What a nanobody needs to hold an HTH asnC-type domain-containing protein

The target is an HTH asnC-type domain-containing protein from Bacteria, and the binder is a nanobody, a single antibody domain; both are numbered sequentially along the chains shown here.

Target sequence: MYQIDKLDKEIVNLLMKDGRLSAAFIARTIRGVSERAVRYRIDRMVEAGVIRISAIVNPKSIGFNVVADVMLEVEADSLQDVAHRMALYECVSYVAYAIGDTDLSVQVIARDNNEVYRFVIEVIGKTPGVRKTSTMIVPQVLKDVYQWHIPTASFRYDMPEDRSS

Starting nanobody: QVQLVESGGGLVQAGGSLRLSCAASGFTSSNYVAHWYRQAPGKEREWVAAINSRGDLTHYADSVKGRFTISRDNAKNTVYLQMNSLKPEDTAVYYCNVLGFFSSPEGGDYWGQGTQVTVSA

Predicted structure:
Amino acid sequence: MYQIDKLDKEIVNLLMKDGRLSAAFIARTIRGVSERAVRYRIDRMVEAGVIRISAIVNPKSIGFNVVADVMLEVEADSLQDVAHRMALYECVSYVAYAIGDTDLSVQVIARDNNEVYRFVIEVIGKTPGVRKTSTMIVPQVLKDVYQWHIPTASFRYDMPEDRSS
Amino acid sequence: QVQLVESGGGLVQAGGSLRLSCAASGFTSSNYVAHWYRQAPGKEREWVAAINSRGDLTHYADSVKGRFTISRDNAKNTVYLQMNSLKPEDTAVYYCNVLGFFSSPEGGDYWGQGTQVTVSA
Repeated sequence: MYQIDKLDKEIVNLLMKDGRLSAAFIARTIRGVSERAVRYRIDRMVEAGVIRISAIVNPKSIGFNVVADVMLEVEADSLQDVAHRMALYECVSYVAYAIGDTDLSVQVIARDNNEVYRFVIEVIGKTPGVRKTSTMIVPQVLKDVYQWHIPTASFRYDMPEDRSS
Repeated sequence: QVQLVESGGGLVQAGGSLRLSCAASGFTSSNYVAHWYRQAPGKEREWVAAINSRGDLTHYADSVKGRFTISRDNAKNTVYLQMNSLKPEDTAVYYCNVLGFFSSPEGGDYWGQGTQVTVSA
């Protein structure tokens, strides 16, 4: 398990705002740390798989106006096959195994409601092993996975005390 | 008009190899997921392999994993299935399947006519 510390958190939170920030800029912003130290920590976190630096697309800005969450009930012996097949489609932005009343959670991003409907009926529903689908149109995403910040509680060594830290 | 045409089937001895081709025409782009299915006499059709539109993600049925390789050449709009270490249990009609949802004005579920593969003991 990677031991993330206070400096790592500050670097990551800056990179989450703008992944193109230079190590020099980050060092000047945090203060009390060299550019070389920042670069080393970024490289270490990337190599260890703690972070990935990439572009985030806003689908609505390029005409993909509809988000739908599709919950699947899947035959037990087909679960891995169905999950991997769903992950092959470009319109599928998320596939996860689920525990509970549904077996898979699939998110679809499409240009309009007709595309969602056709994909759910003609692709998901016709996939061998899929017993049932439940589709929810998501009219607005208020917070997405790339907006998650590392919680303060996960770095309790960094938590301030009322009279010190 | 959208068409899928399989070729490359035939008779081969166990342990041998065959390469199937699926030539796709009439699609407006190569933005589709392609599948291979097979159906043995008296049995239900079963899924074999799939490949995404870019060709960089694949998935296989357990019965063929490690022996079969799906690939595609988007410049030729052709999907391939390389079948190695063939077994008599692989004997079937092999079908190419494409859902034309994103690459065809009509959409739809497209199937080829199939190509026979026979593996002798």

All the structures and binding outcomes described below were computed; none was measured.

The first candidate carries H59R/G107W. His59, in the second binding loop (CDR2), hydrogen-bonds to the target's Asp81 and rests against Asp81 and His84. Gly107, in the third loop (CDR3), sits just within reach of the target's Arg118. Predicted binding is sharply reduced, and the starting design remains the running best. The model finds no dependable placement for either new side chain. Tryptophan is far bulkier than glycine, so crowding is a plausible cause, but the pair can't be split.

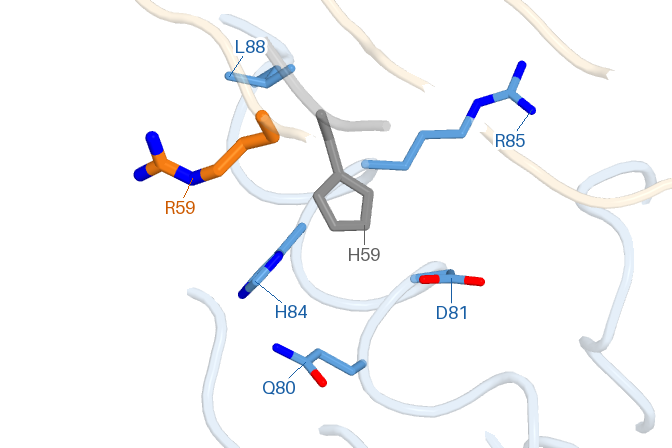
Close-up of H59R, with the old side chain in gray, the new one in orange and target residues including Asp81 and His84 in blue. In every panel, a dashed line is a polar contact in that particular model; only those that persist from model to model count as bonds in the text.

Next comes A50R/N52H, both in CDR2. Ala50 makes only slight contact with the target's Leu88, while Asn52 lies directly against that same leucine. Predicted affinity falls a long way, so neither swap is kept. No reliable position emerges for Arg50 or His52. Both replacements are larger than the residues they displace, and arginine also brings a charge towards a greasy leucine, which probably makes a poor match.

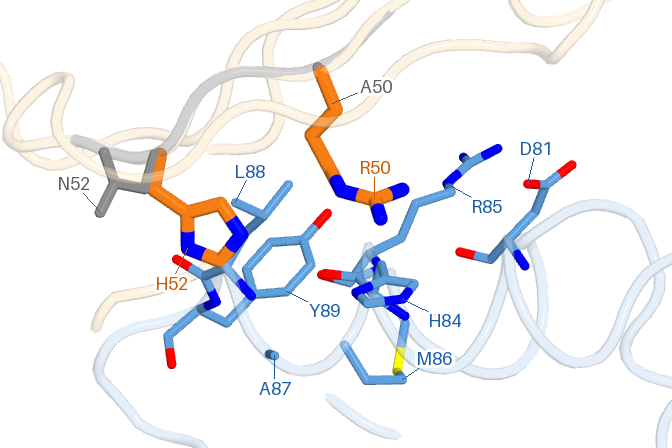
Close-up of A50R and N52H, laid onto the earlier design's pose, with target residues including His84, Leu88 and Tyr89.

A50R returns in another pairing, A50R/G107N. The small alanine again starts at the edge of Leu88, and Gly107 is lightly in touch with Arg118. This candidate scores far below the running best, which stands. Neither new residue has a trustworthy pose. Arg50 is common to two large losses, consistent with a spot that has little room for a long, charged side chain, although it has never been tried alone.

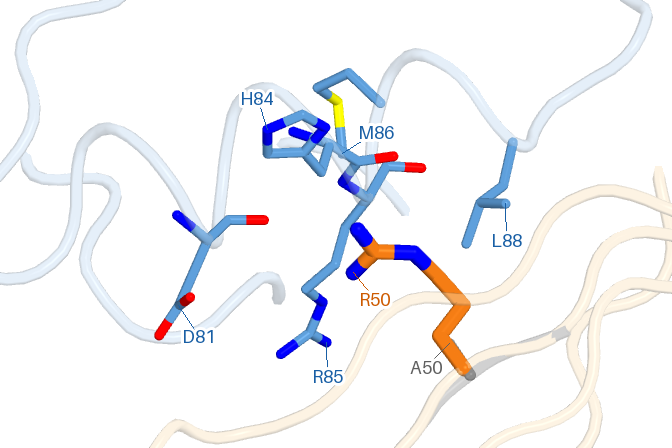
Close-up of A50R, laid onto the earlier design's pose, with target residues including Asp81, Arg85 and Leu88.

H59R now appears as a single swap, replacing the histidine that bonds to Asp81 and leans on His84. The modelled interaction gets weaker, and His59 stays. Arginine's positive charge might be expected to suit the negative Asp81, yet the model can't place it with confidence. Perhaps the longer, more flexible side chain is a poorer fit than histidine's compact ring. This result also shows that H59R does harm without G107W beside it.

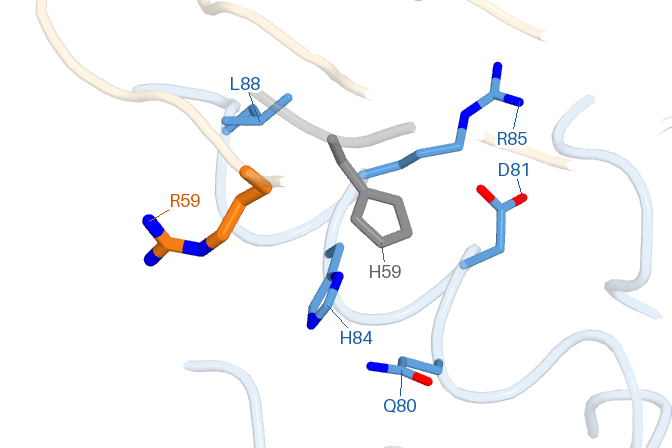
Close-up of H59R as a single swap, with target residues including Asp81, His84 and Arg85.

The next candidate is N52L/F101M. Asn52 rests on Leu88, and Phe101, in CDR3, covers the target's Glu115 and Phe119. Predicted affinity decreases greatly, and both original residues are retained. The new contacts can't be read reliably. On paper, leucine against leucine looks favorable, so greasiness alone evidently doesn't rescue this pair. Which swap does the damage remains open.

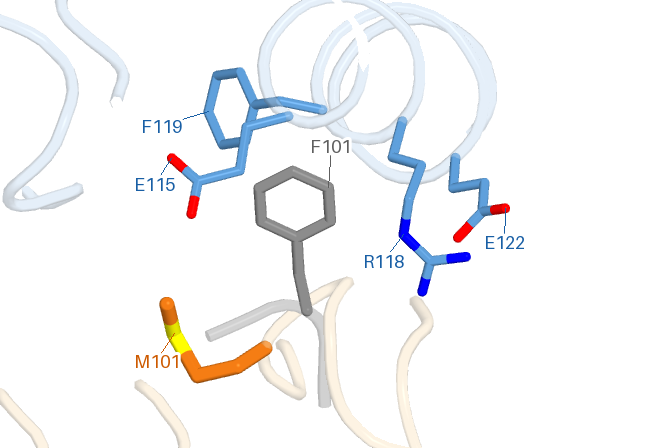
Close-up of F101M, with the target's Glu115, Arg118, Phe119 and Glu122.

N31Y changes a residue in the first binding loop (CDR1). Asn31 only brushes the target's Glu90. Predicted binding is essentially unchanged, so the swap isn't carried forward. Tyr31 does gain a hydrogen bond to Glu90 and lies against it. The added contact may be offset by costs elsewhere, such as holding a large side chain in place, but the contacts don't show what those costs are.

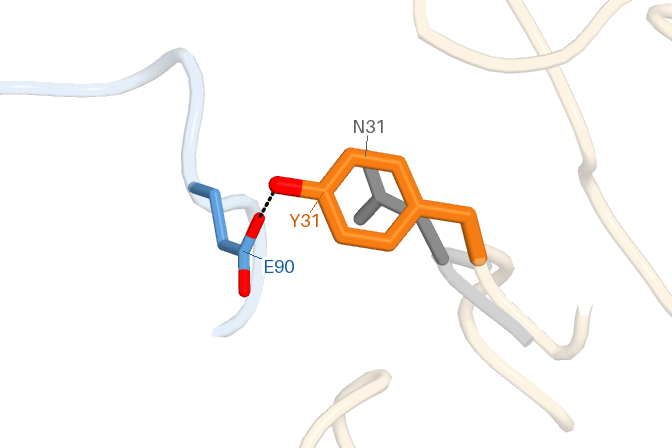
Close-up of N31Y beside the target's Glu90.

R54Y/L57E alters two CDR2 positions. Arg54 is loosely in contact with Glu90, and Leu57 grazes Ala87 and Leu88. The pair scores below the running best and is dropped. Neither replacement settles into a clear pose. One swap removes a positive charge near an acidic residue, and the other puts a negative charge near two greasy ones. Either could plausibly hurt, and the result doesn't separate them.

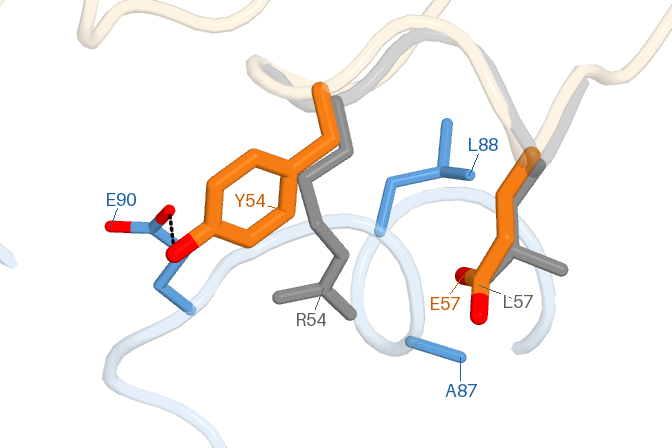
Close-up of R54Y and L57E, with the target's Ala87, Leu88 and Glu90.

In T58F/H59Q, the neighbors are Thr58, which has a marginal contact with Leu88, and His59, with its hydrogen bond to Asp81 and its contact with His84. Predicted binding is much reduced, and the running best is untouched. The model is unsure where both new residues go. Glutamine can still form hydrogen bonds but lacks histidine's ring, while phenylalanine adds bulk next door. Both are possible causes.

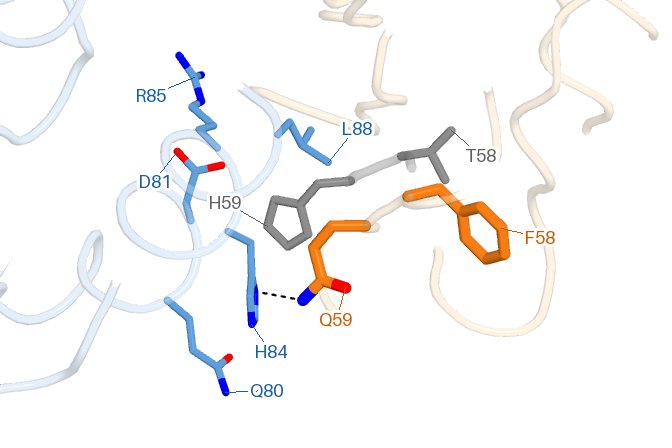
Close-up of T58F and H59Q, with target residues including Asp81, His84 and Leu88.

H59K tests the histidine position by itself once more, with the same starting contacts to Asp81 and His84. Predicted affinity drops steeply, and His59 is kept. Lysine, like arginine, offers a positive charge to Asp81 but gets no confident placement. With both basic residues losing as single swaps, charge attraction to Asp81 seems not to be enough; the compact ring of histidine may be what suits this site.

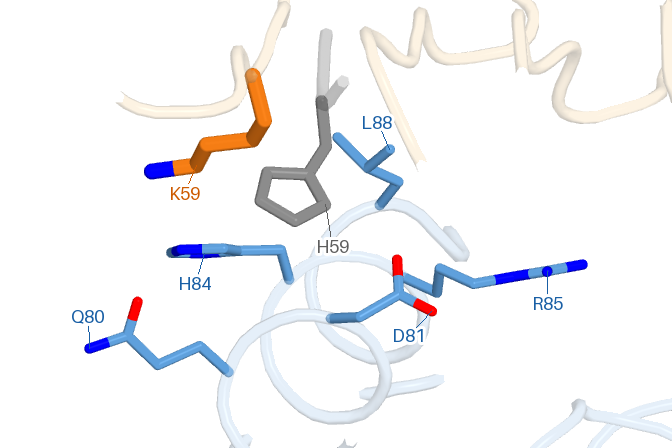
Close-up of H59K, with target residues including Gln80, Asp81 and His84.

F101K replaces the CDR3 phenylalanine that lies over Glu115 and Phe119. The modelled interaction becomes much weaker, and Phe101 stays. Here the loss belongs to one swap. A positive charge near Glu115 might have been expected to help, but Lys101 has no well-defined pose, and the contacts don't explain why it costs so much.

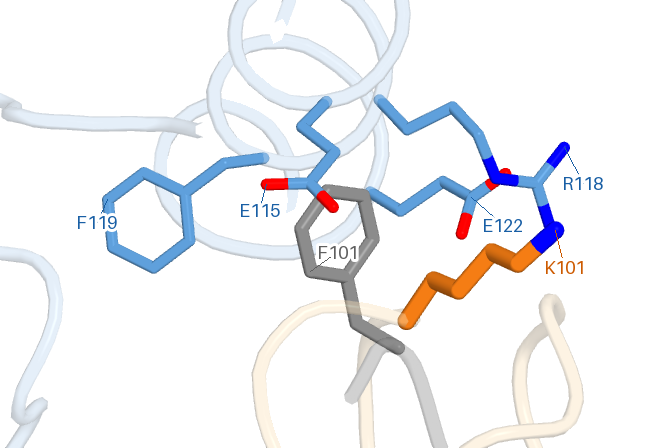
Close-up of F101K, with the target's Glu115, Arg118, Phe119 and Glu122.

V33L/F101Y makes two conservative-looking changes. Val33, in CDR1, nestles against Leu88 and Tyr89, and Phe101 keeps its place over Glu115 and Phe119. The candidate scores far below the running best, which is unchanged. Both new side chains are poorly resolved in the model. Each is slightly larger than the one it replaces, so a tight fit could be part of the story, but the two effects can't be told apart.

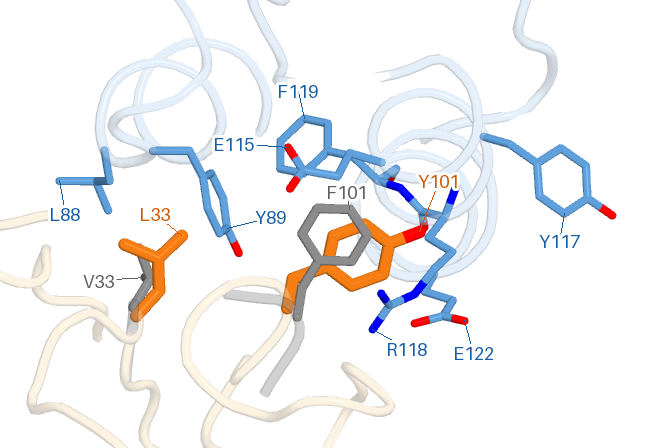
Close-up of V33L and F101Y, laid onto the earlier design's pose, with target residues including Leu88, Tyr89 and Phe119.

I51Y/L57Y puts two tyrosines into CDR2. Ile51 is at the margin of Leu88, and Leu57 is near Ala87 and Leu88 without pressing on them. Predicted binding suffers a large reduction, and neither tyrosine is adopted. Their positions are uncertain. Two bulky rings near the same small patch would probably crowd it, though this candidate doesn't show whether one alone would be tolerated.

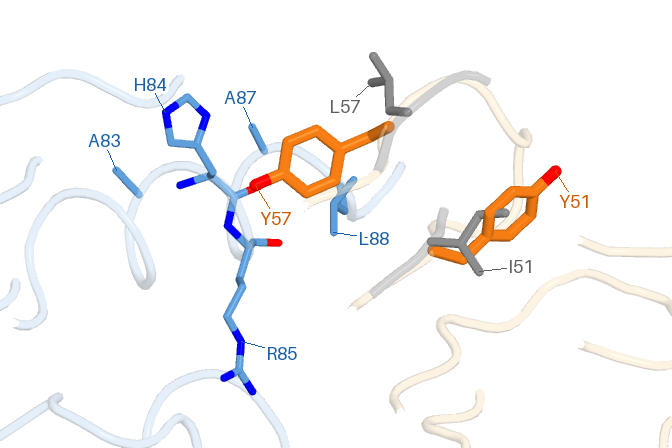
Close-up of I51Y and L57Y, laid onto the earlier design's pose, with target residues including Ala87 and Leu88.

V33I/G108K pairs a CDR1 swap with one in CDR3. Val33 sits against Leu88 and Tyr89; Gly108 lightly meets Arg118 and Glu122. Predicted affinity falls, and the running best stands. No secure contacts can be assigned to Ile33 or Lys108. Lysine could be repelled by Arg118 or attracted by Glu122, so charge gives no clear answer, and the extra bulk at both positions is confounded.

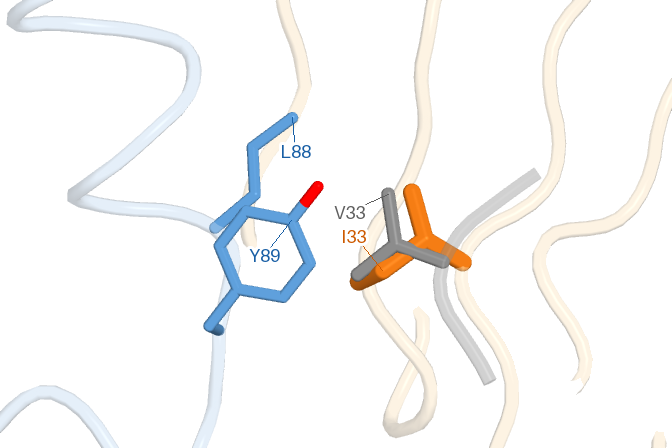
Close-up of V33I, with the target's Leu88 and Tyr89.

N31S/L99E joins a small change in CDR1 to a larger one in CDR3. Asn31 is barely in reach of Glu90, and Leu99 lies against the target's Val123. The modelled interaction gets stronger, and both swaps enter the running best. Ser31 now hydrogen-bonds to Glu90. Glu99 hydrogen-bonds to Tyr89 while touching both Tyr89 and Val123. The likely gain is polar pairing added without giving up the contact with Val123, but the credit is shared between the swaps.

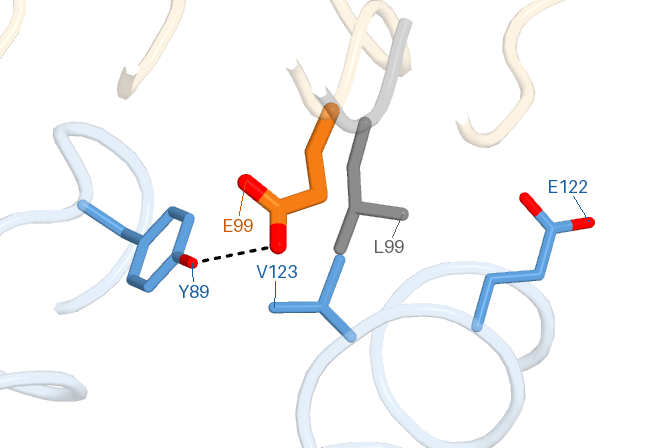
Close-up of L99E, with the target's Tyr89, Glu122 and Val123.

D109V is a single swap in CDR3, made on that updated design. Asp109 has a faint contact with the target's Lys126. Predicted binding is improved, and Val109 is carried forward. The valine has only a slight contact with Glu122. Giving up a negative charge near a lysine would normally look like a loss, so the listed contacts don't account for the gain.

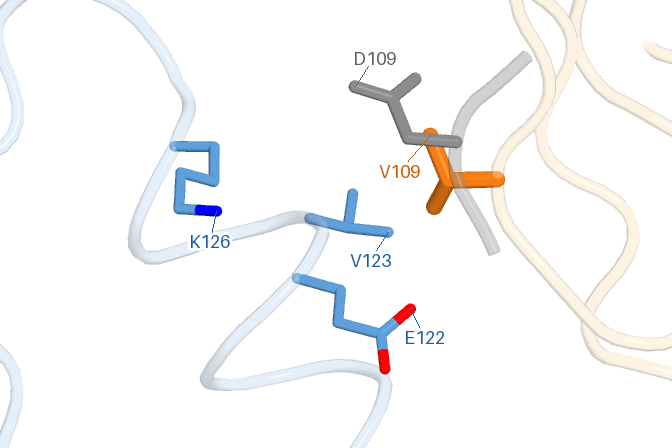
Close-up of D109V, with the target's Glu122, Val123 and Lys126.

S29N/F101D comes next. Ser29, in CDR1, has no lasting contact with the target. In the current design, Phe101 leans on Arg118 and Val123. The candidate scores above the running best and replaces it, bringing in Asn29 and Asp101. Asn29 still has no steady contact. Asp101 forms a salt bridge with the target's Arg111, although it also sits near the like-charged Glu115. The attraction to Arg111 probably outweighs that repulsion, but without F101D alone, a contribution from Asn29 can't be excluded.

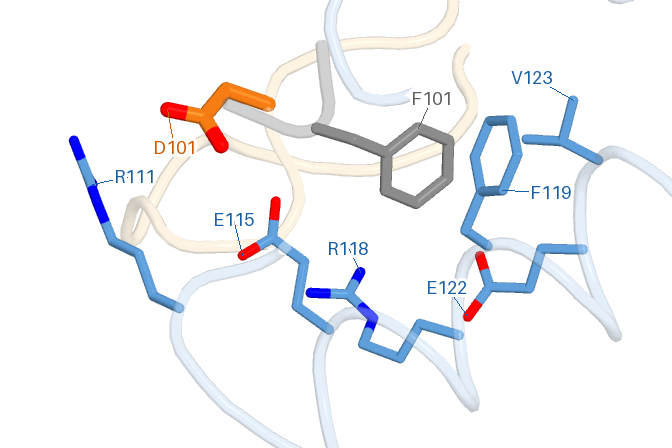
Close-up of F101D, with target residues including Arg111, Glu115 and Arg118.

S31T/F102Y changes two residues that are well engaged. Ser31 hydrogen-bonds to Glu90. Phe102, in CDR3, lies across Glu115, Arg118, Phe119, Glu122 and Val123, and its backbone hydrogen-bonds to Arg118. Predicted affinity decreases, so serine and phenylalanine remain. Tyr102 keeps the broad contact and adds a hydrogen bond to Glu122, but the backbone bond to Arg118 is gone. Thr31 has no steady contact, and the Asp101–Arg111 salt bridge disappears too. One new bond probably doesn't repay those losses.

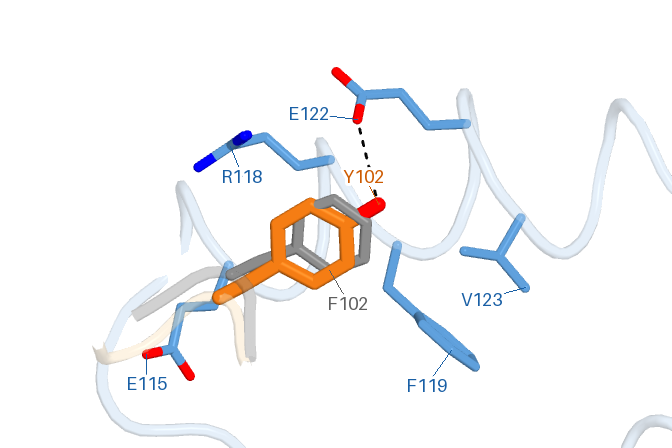
Close-up of F102Y, with target residues including Arg118, Phe119 and Glu122.

V109D puts the original aspartate back into the improved design, in place of a valine with slight contact to Glu122. Predicted binding is reduced, and Val109 stays. Asp109 returns to its faint contact with Lys126. The valine is therefore preferred in both directions and in two different backgrounds, even though the contacts remain too slight to say why.

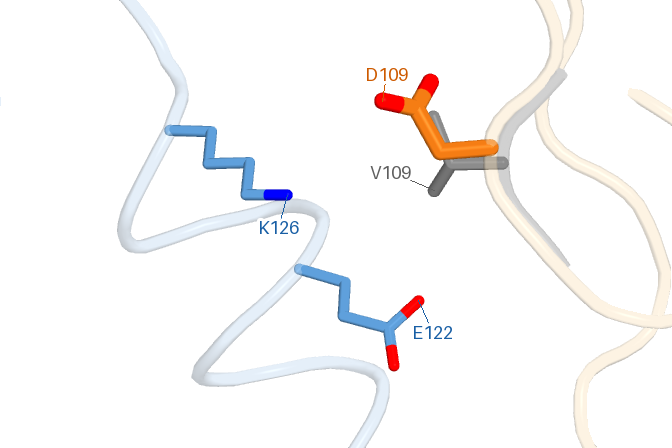
Close-up of V109D, with the target's Glu122 and Lys126.

The overall best is the design holding S29N/N31S/L99E/F101D/D109V. It scores far above the start, with moderate confidence in its modelled interface.

Final nanobody: QVQLVESGGGLVQAGGSLRLSCAASGFTNSSYVAHWYRQAPGKEREWVAAINSRGDLTHYADSVKGRFTISRDNAKNTVYLQMNSLKPEDTAVYYCNVEGDFSSPEGGVYWGQGTQVTVSA

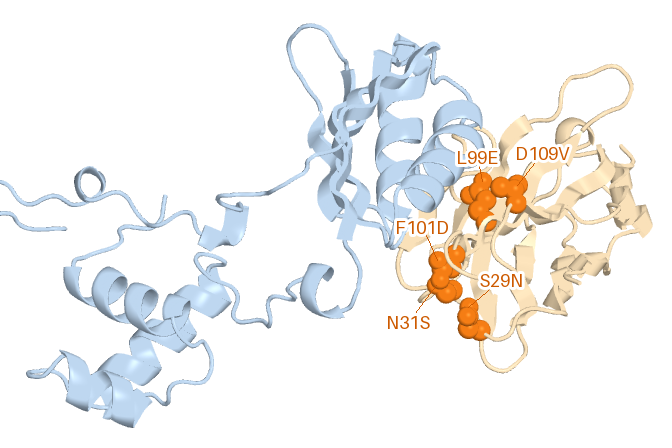
The whole final complex, with the target in pale blue, the binder in pale orange and the side chains that differ from the start as orange spheres.

What does this target want from a binder? The predictions favor a compact, greasy contact at the helix end around Leu88 and Tyr89, where Val33 and Asn52 sit. Larger replacements there appear only in losing pairs, so caution is sensible, but no single residue is proven at fault. The same doubt covers arginine at 50 and tyrosines at 51 and 57.

At 59, the evidence is firmer: keep histidine beside Asp81 and His84, since arginine and lysine each lose on their own. At 31, a small serine that can bond to Glu90 is in the best design; tyrosine makes that bond too, without a predicted gain.

In CDR3, the predictions favor polar or acidic side chains where they find partners: glutamate at 99 for Tyr89, and aspartate at 101 for Arg111. Both arrived with a second swap, so their individual shares are uncertain. Lysine at 101 is best avoided. Phenylalanine at 102 supplies the broad aromatic contact across the helix from Glu115 to Val123, and its tyrosine version lost only in company with S31T. Valine at 109 is the clearest single preference, tested both ways. The wider lesson is that an added contact, or a matching charge, is expected to help only when the rest of the interface stays in place.